Interviewer: This site on Arabidopsis thaliana peptidyl-prolyl cis-trans isomerase CYP21-1 mixes oily side chains with positive charges and exposed backbone. How does a nanobody cover the greasy parts while satisfying the polar ones?

The target sequence is: LFNTGKDEEKQVIEDHEITNRVFLDVDIDGQRLGRIVIGLYGTVVPKTVENFRALCTGEKGKTSSGKPLHYKGTPFHRIISGFVIQGGDIIHGDGKSSDSIYGGTFPDENFKIQHSHAGMVAMANTGPDSNGSQFFITTVKASWLEGEHVVLGKVIQGMDNVFAIEGGAGTYSGKPRKKVVIADSGEIPKDKWDEER

The starting nanobody is: EVQLVESGGGLVQPGGSLTLSCAASGFTFSHSEMAWYRQAPGKKRELVAGINLSGPWDYADSVKGRFTISRDNAKNSVYLQMNSLRAEDTAVYYCAARVRMLSVGFDEFQYWGQGTLVTVSS

Designer: We can compare variants, remembering that every structure, gain, loss and tie here is computed rather than measured. Numbering runs sequentially along each chain, not by an antibody scheme. Residues belong to the nanobody unless called the target's.

Interviewer: Does H31V+S54Q improve predicted binding?

Designer: No, it's roughly neutral, so the start remains the working design. H31 in CDR1 rests on target W144, and S54 in CDR2 on target Y172. The variant has no reliable pose to compare.

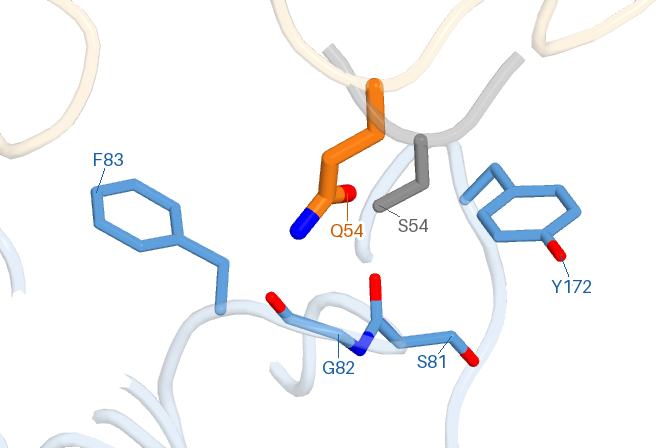
S54Q near target S81, G82 and Y172, with the old side chain gray, the new orange and target residues blue. These views use one predicted model apiece and draw its polar contacts as dashes; only those that persist from model to model count as bonds in the text.

Interviewer: Quick check on E33I+M101L: gain, loss or wash?

Designer: A predicted gain, and both carry forward. In CDR1, E33 has no steady contact, whereas I33 lies against target Y172, plausibly suiting its ring better than a charge does. In CDR3, leucine keeps methionine's contact with target F83 but loses a backbone hydrogen bond to target R78. Neither substitution earns sole credit.

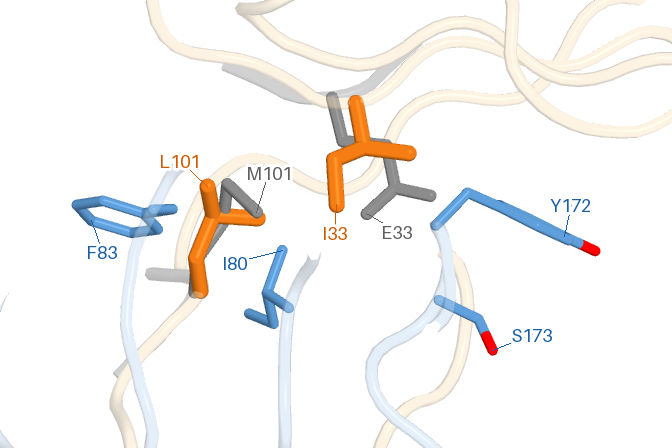
M101L and E33I beside target F83 and Y172.

Interviewer: If built, would H31F+G105N+F106W beat the working design?

Designer: Probably not; it would fall far short. Beforehand, G105 in CDR3 hydrogen-bonds through its backbone to target R78 and G95, while F106 leans on target K96. The variant cannot be placed confidently, leaving the cause open.

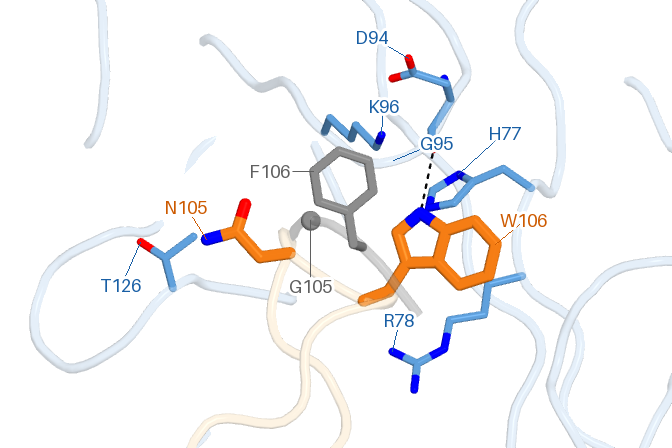
F106W and G105N near target R78, G95 and K96.

Interviewer: Is predicted binding enhanced by W57T+R98M+D107S?

Designer: Yes, greatly, and all three stay. T57 in CDR2 only grazes target Y172, where tryptophan packs. In CDR3, M98 removes a positive charge near target R78, and S107 keeps touching that arginine without aspartate's salt bridge. N52 regains a hydrogen bond to target Y172's backbone, so trimming bulk may let CDR2 settle.

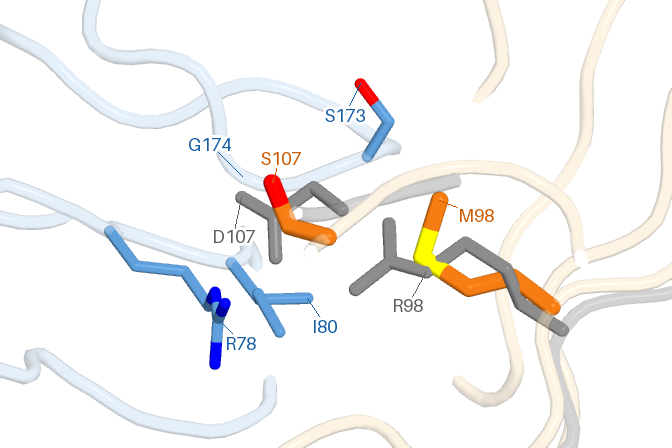
R98M and D107S near target R78 and S173.

Interviewer: Does S103Q+G105D improve binding?

Designer: No, it's predicted to be roughly neutral, so neither stays. Q103 adds packing on target N125 and T126, and D105 on target G95 and K96, but L102 loses target H149. Extra contact need not help.

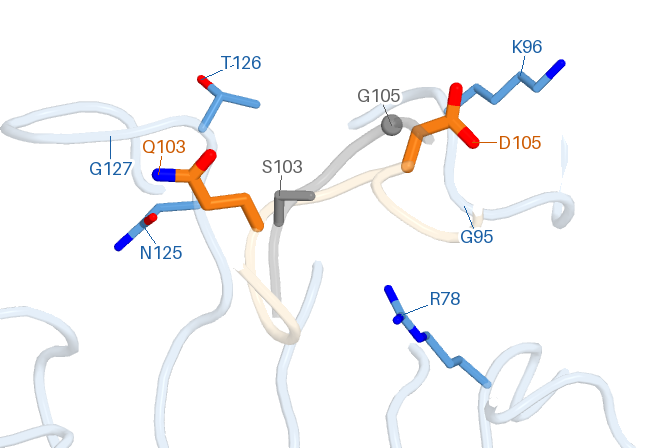
S103Q and G105D near target G95, K96, N125 and T126.

Interviewer: And I51L+F109L: gain, loss or wash?

Designer: A slight predicted loss. Position 51 in CDR2 skims target Y172 either way, and position 109 in CDR3 loses its faint touch there. New hydrogen bonds appear elsewhere, so the contacts don't explain the dip.

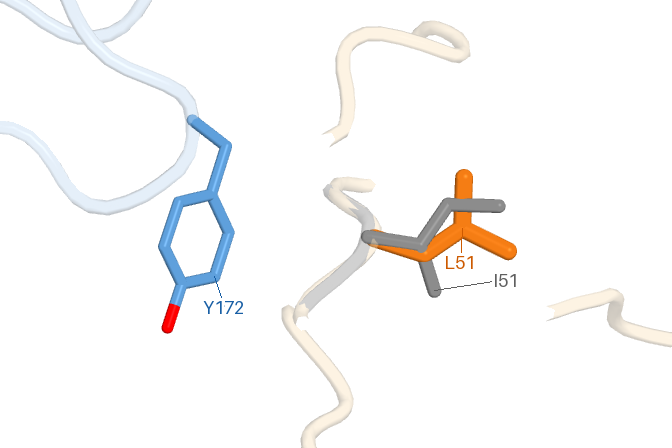
I51L near target Y172.

Interviewer: Would P56F+M98R beat the working design?

Designer: Most likely, yes, and both are kept. F56 in CDR2 retains proline's contacts with target S81 and Y172 and adds target G82. The restored R98 hydrogen-bonds to target S173's backbone, despite the like charge of target R78 nearby. The broader ring, that bond or both may help.

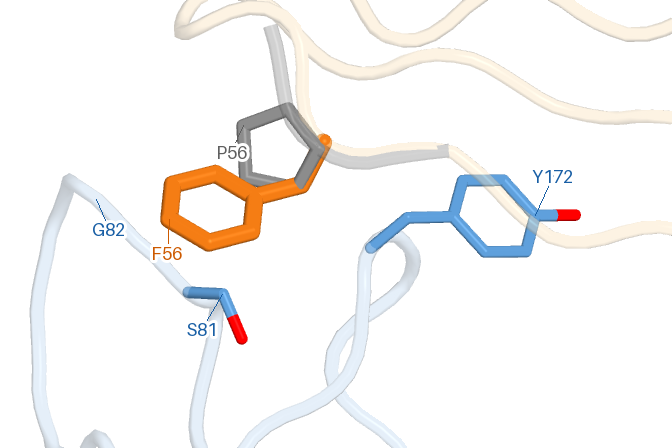
P56F beside target S81, G82 and Y172.

Interviewer: Is binding enhanced by F56Y+S103E+S107N?

Designer: No, essentially unaltered in the prediction. Y56 covers the same patch as phenylalanine, while E103 and N107 preserve hydrogen bonds to target R78. The working design stands.

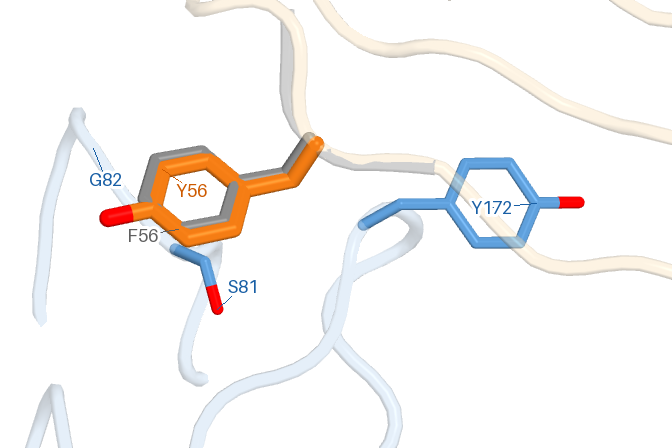
F56Y beside target S81, G82 and Y172.

Interviewer: Does R98L+G105D improve binding?

Designer: No, it makes predicted binding worse. L98 loses the hydrogen bond to target S173, and D105 loses glycine's bonds to target R78 and G95. L101, S103 and S107 also lose bonds to that arginine, suggesting that CDR3 shifts.

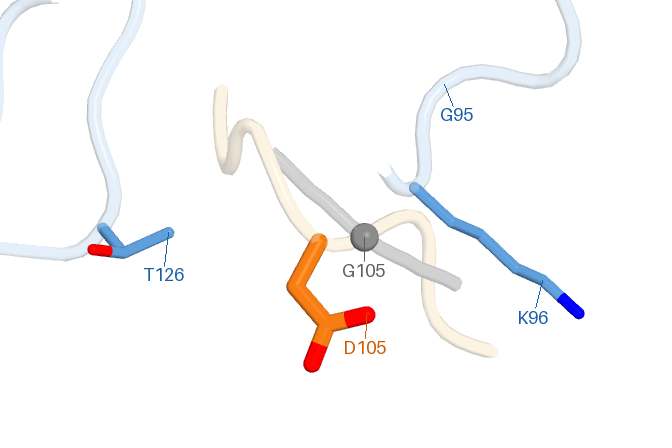
G105D near target G95, K96 and T126.

Interviewer: Gain, loss or wash for A35Y+D58P+V104T?

Designer: A large predicted loss. In the working design, A35 in CDR1 brushes target Y172, D58 in CDR2 presses against it, and V104 nestles by target A124. Added bulk or proline's rigidity could disturb the fit, but there is no dependable pose to tell.

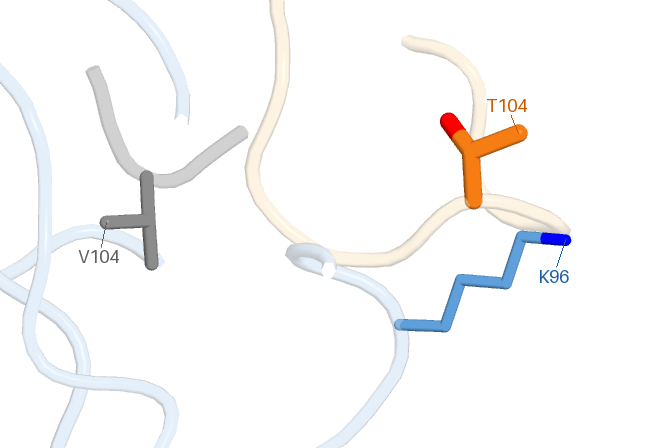
V104T near target K96, with the old binder laid onto the new pose.

Interviewer: Would S103Y+F109I outdo the working design?

Designer: Probably not; they'd be even. Y103 keeps the backbone bond to target R78 and reaches target T126 and G127, while I109 gives up a marginal contact. Bonding through the backbone may be why position 103 accepts such different side chains.

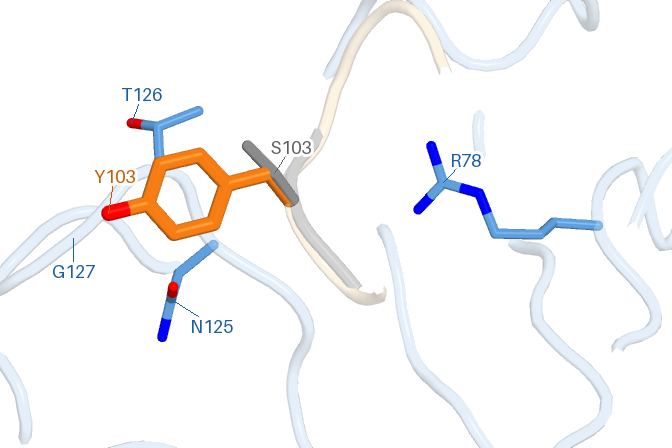
S103Y near target R78, T126 and G127.

Interviewer: Is predicted binding enhanced by T57Q+V104N?

Designer: No, slightly diminished. Position 57 still hardly reaches target Y172. N104 keeps the backbone bond to target N125 but loses valine's contact with target A124, whose methyl group may prefer a nonpolar neighbour.

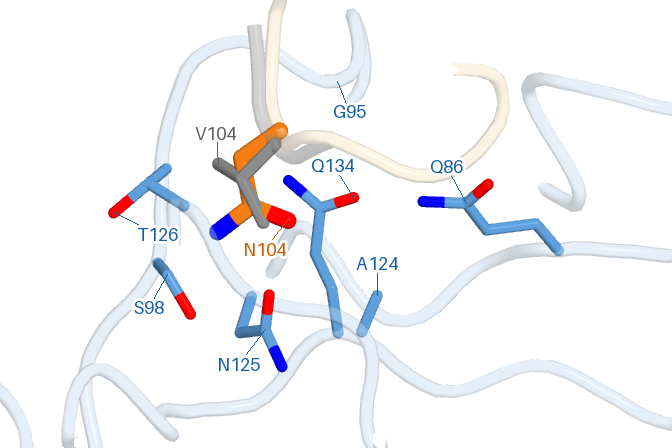
V104N among target A124, N125, T126 and Q134.

Interviewer: Does F56Y+F106S improve binding?

Designer: No, the prediction is roughly neutral. Y56 again matches phenylalanine's contacts. S106 gives up the ring's packing against target K96, which suggests that contact is dispensable.

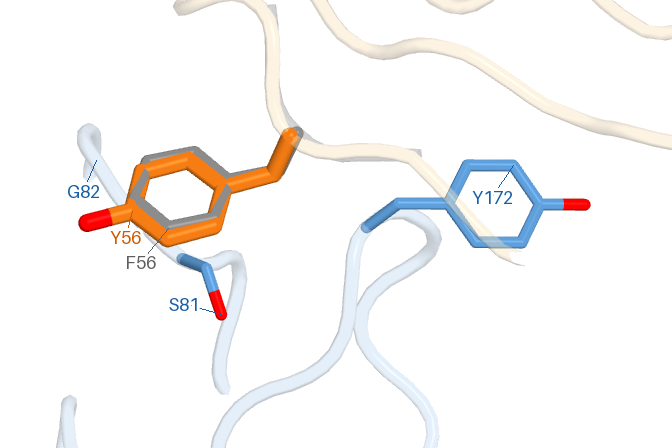
F56Y next to target S81, G82 and Y172.

Interviewer: How about V104I+F106G: gain, loss or wash?

Designer: A predicted wash. I104 keeps valine's contacts and adds target K96. G106 leaves that lysine and makes a backbone hydrogen bond to target R78. Neither is adopted.

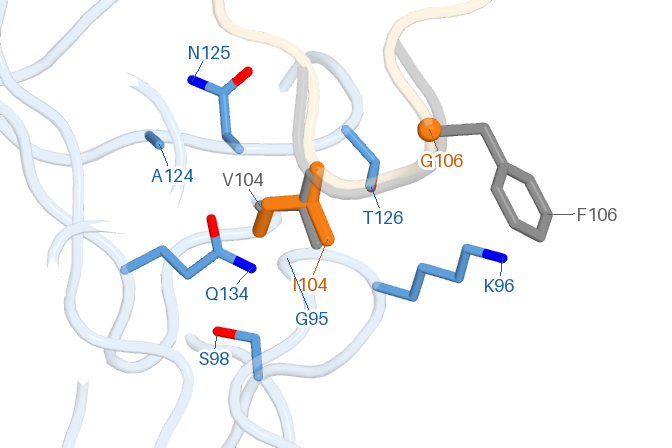
V104I and F106G near target K96, A124 and N125.

Interviewer: If built, would H31R+I33E+S103Q beat the working design?

Designer: Probably not; it would fall short. R31 and Q103 preserve the old contacts, and E33 even adds a hydrogen bond to target Y172. But L47 in the framework loses that tyrosine, and R98 its bond to target S173. Stripping water from glutamate may cost more than the new bond repays.

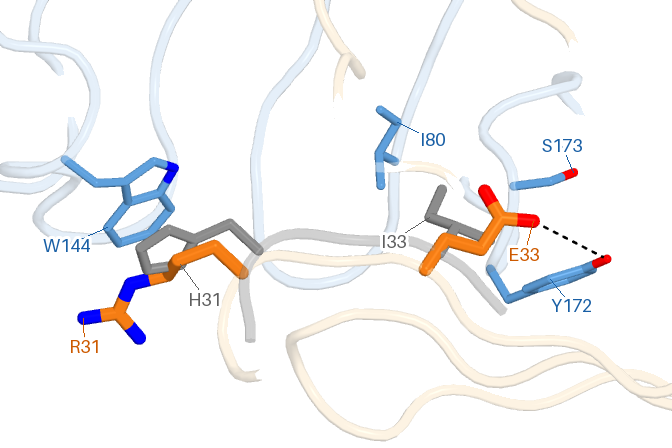
I33E and H31R near target W144, Y172 and S173.

Interviewer: Is predicted binding enhanced by R98M+F106G?

Designer: No, essentially unaltered. M98 sheds both the bond to target S173 and the like-charge pairing with target R78, effects that may cancel. G106 again trades packing for a backbone bond. This hints that F56 matters more than R98 in their shared round, without isolating it.

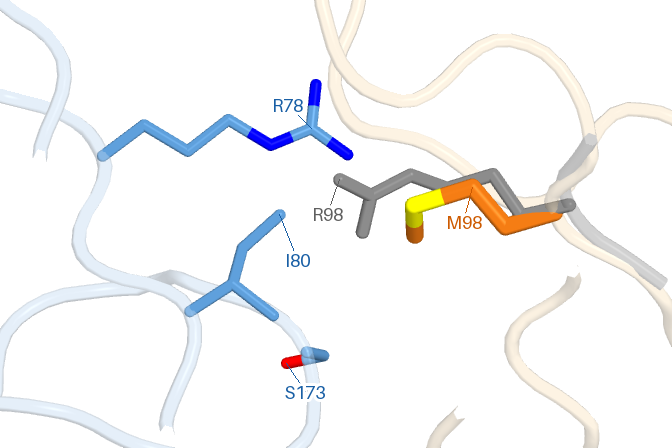
R98M near target R78, I80 and S173.

Interviewer: Does L101F+L102H+F106Y improve binding?

Designer: No, it makes predicted binding far worse. F101 still meets target F83, and Y106 swaps target K96 for a backbone bond to target R78. H102 hydrogen-bonds to target H149 but loses leucine's contacts with target V84 and F136. A polar ring in that oily pocket is a likely culprit, though the substitutions come together.

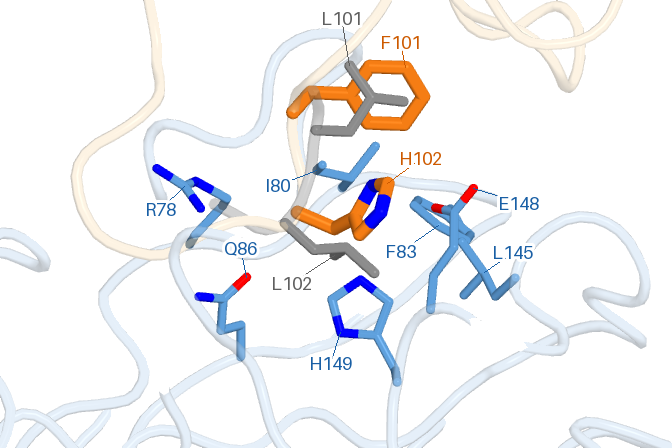
L102H and L101F near target F83, L145 and H149.

Interviewer: Quick check on H31I+V104N: gain, loss or wash?

Designer: A predicted loss. I31 still rests on target W144, while N104 again lets go of target A124. Both rounds containing this asparagine decline, which points toward a nonpolar preference there.

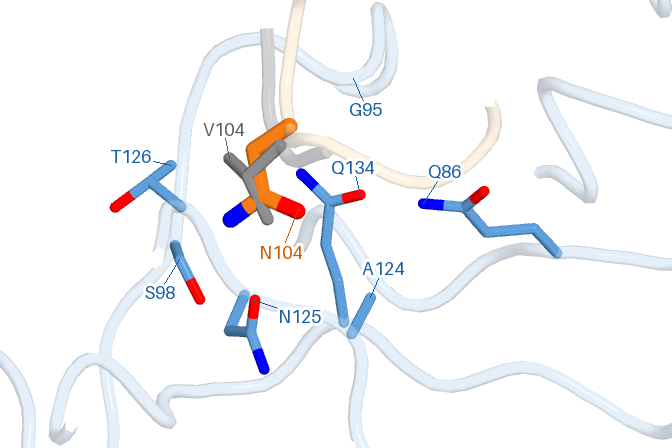
V104N beside target A124, N125 and Q134.

Interviewer: Would H31W+V104L beat the working design?

Designer: Probably not; they'd be even. W31 stays against target W144, and L104 retains valine's contacts, including target A124. Somewhat larger hydrophobic side chains seem to fit.

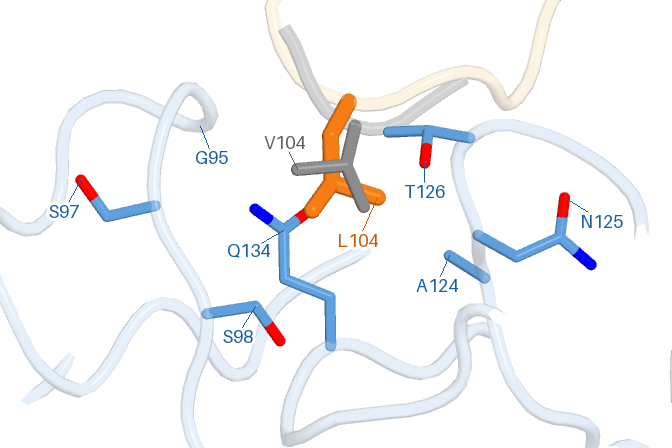
V104L among target A124, N125, T126 and Q134.

Interviewer: Which design comes out best overall?

Designer: The one carrying E33I+P56F+W57T+M101L+D107S, with R98 restored. It has a confidently modelled interface and is predicted to bind far better than the start.

Its sequence is: EVQLVESGGGLVQPGGSLTLSCAASGFTFSHSIMAWYRQAPGKKRELVAGINLSGFTDYADSVKGRFTISRDNAKNSVYLQMNSLRAEDTAVYYCAARVRLLSVGFSEFQYWGQGTLVTVSS

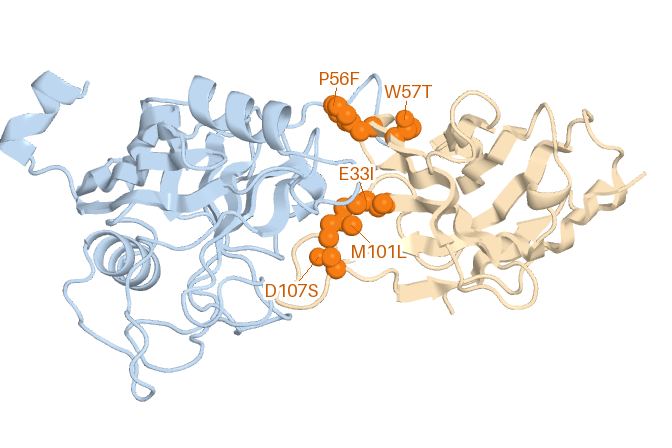
The whole final complex, with the target pale blue, the binder pale orange and side chains that differ from the start as orange spheres.

Interviewer: So what does this target want from a binder?

Designer: The predictions favor a hydrophobic CDR3 tip: L101 against target F83, L102 in the pocket lined by target F83, V84, F136 and L145, and valine, isoleucine or leucine at 104 beside target A124. Backbone hydrogen bonds to target R78, G95 and N125 appear to hold that loop, with glycine the safest choice at 105.

Around target Y172, they favor nonpolar I33 and an aromatic ring at 56, with N52 bonding to the target's backbone. The smaller T57 and neutral S107 share in the largest gain, though neither is tested alone. Positions 31, 103 and 106 look more permissive.

The predictions argue against polar residues at 102 or 104, glutamate at 33, and combinations that pull CDR3 off target R78. Since every round bundles substitutions, these preferences remain inferences.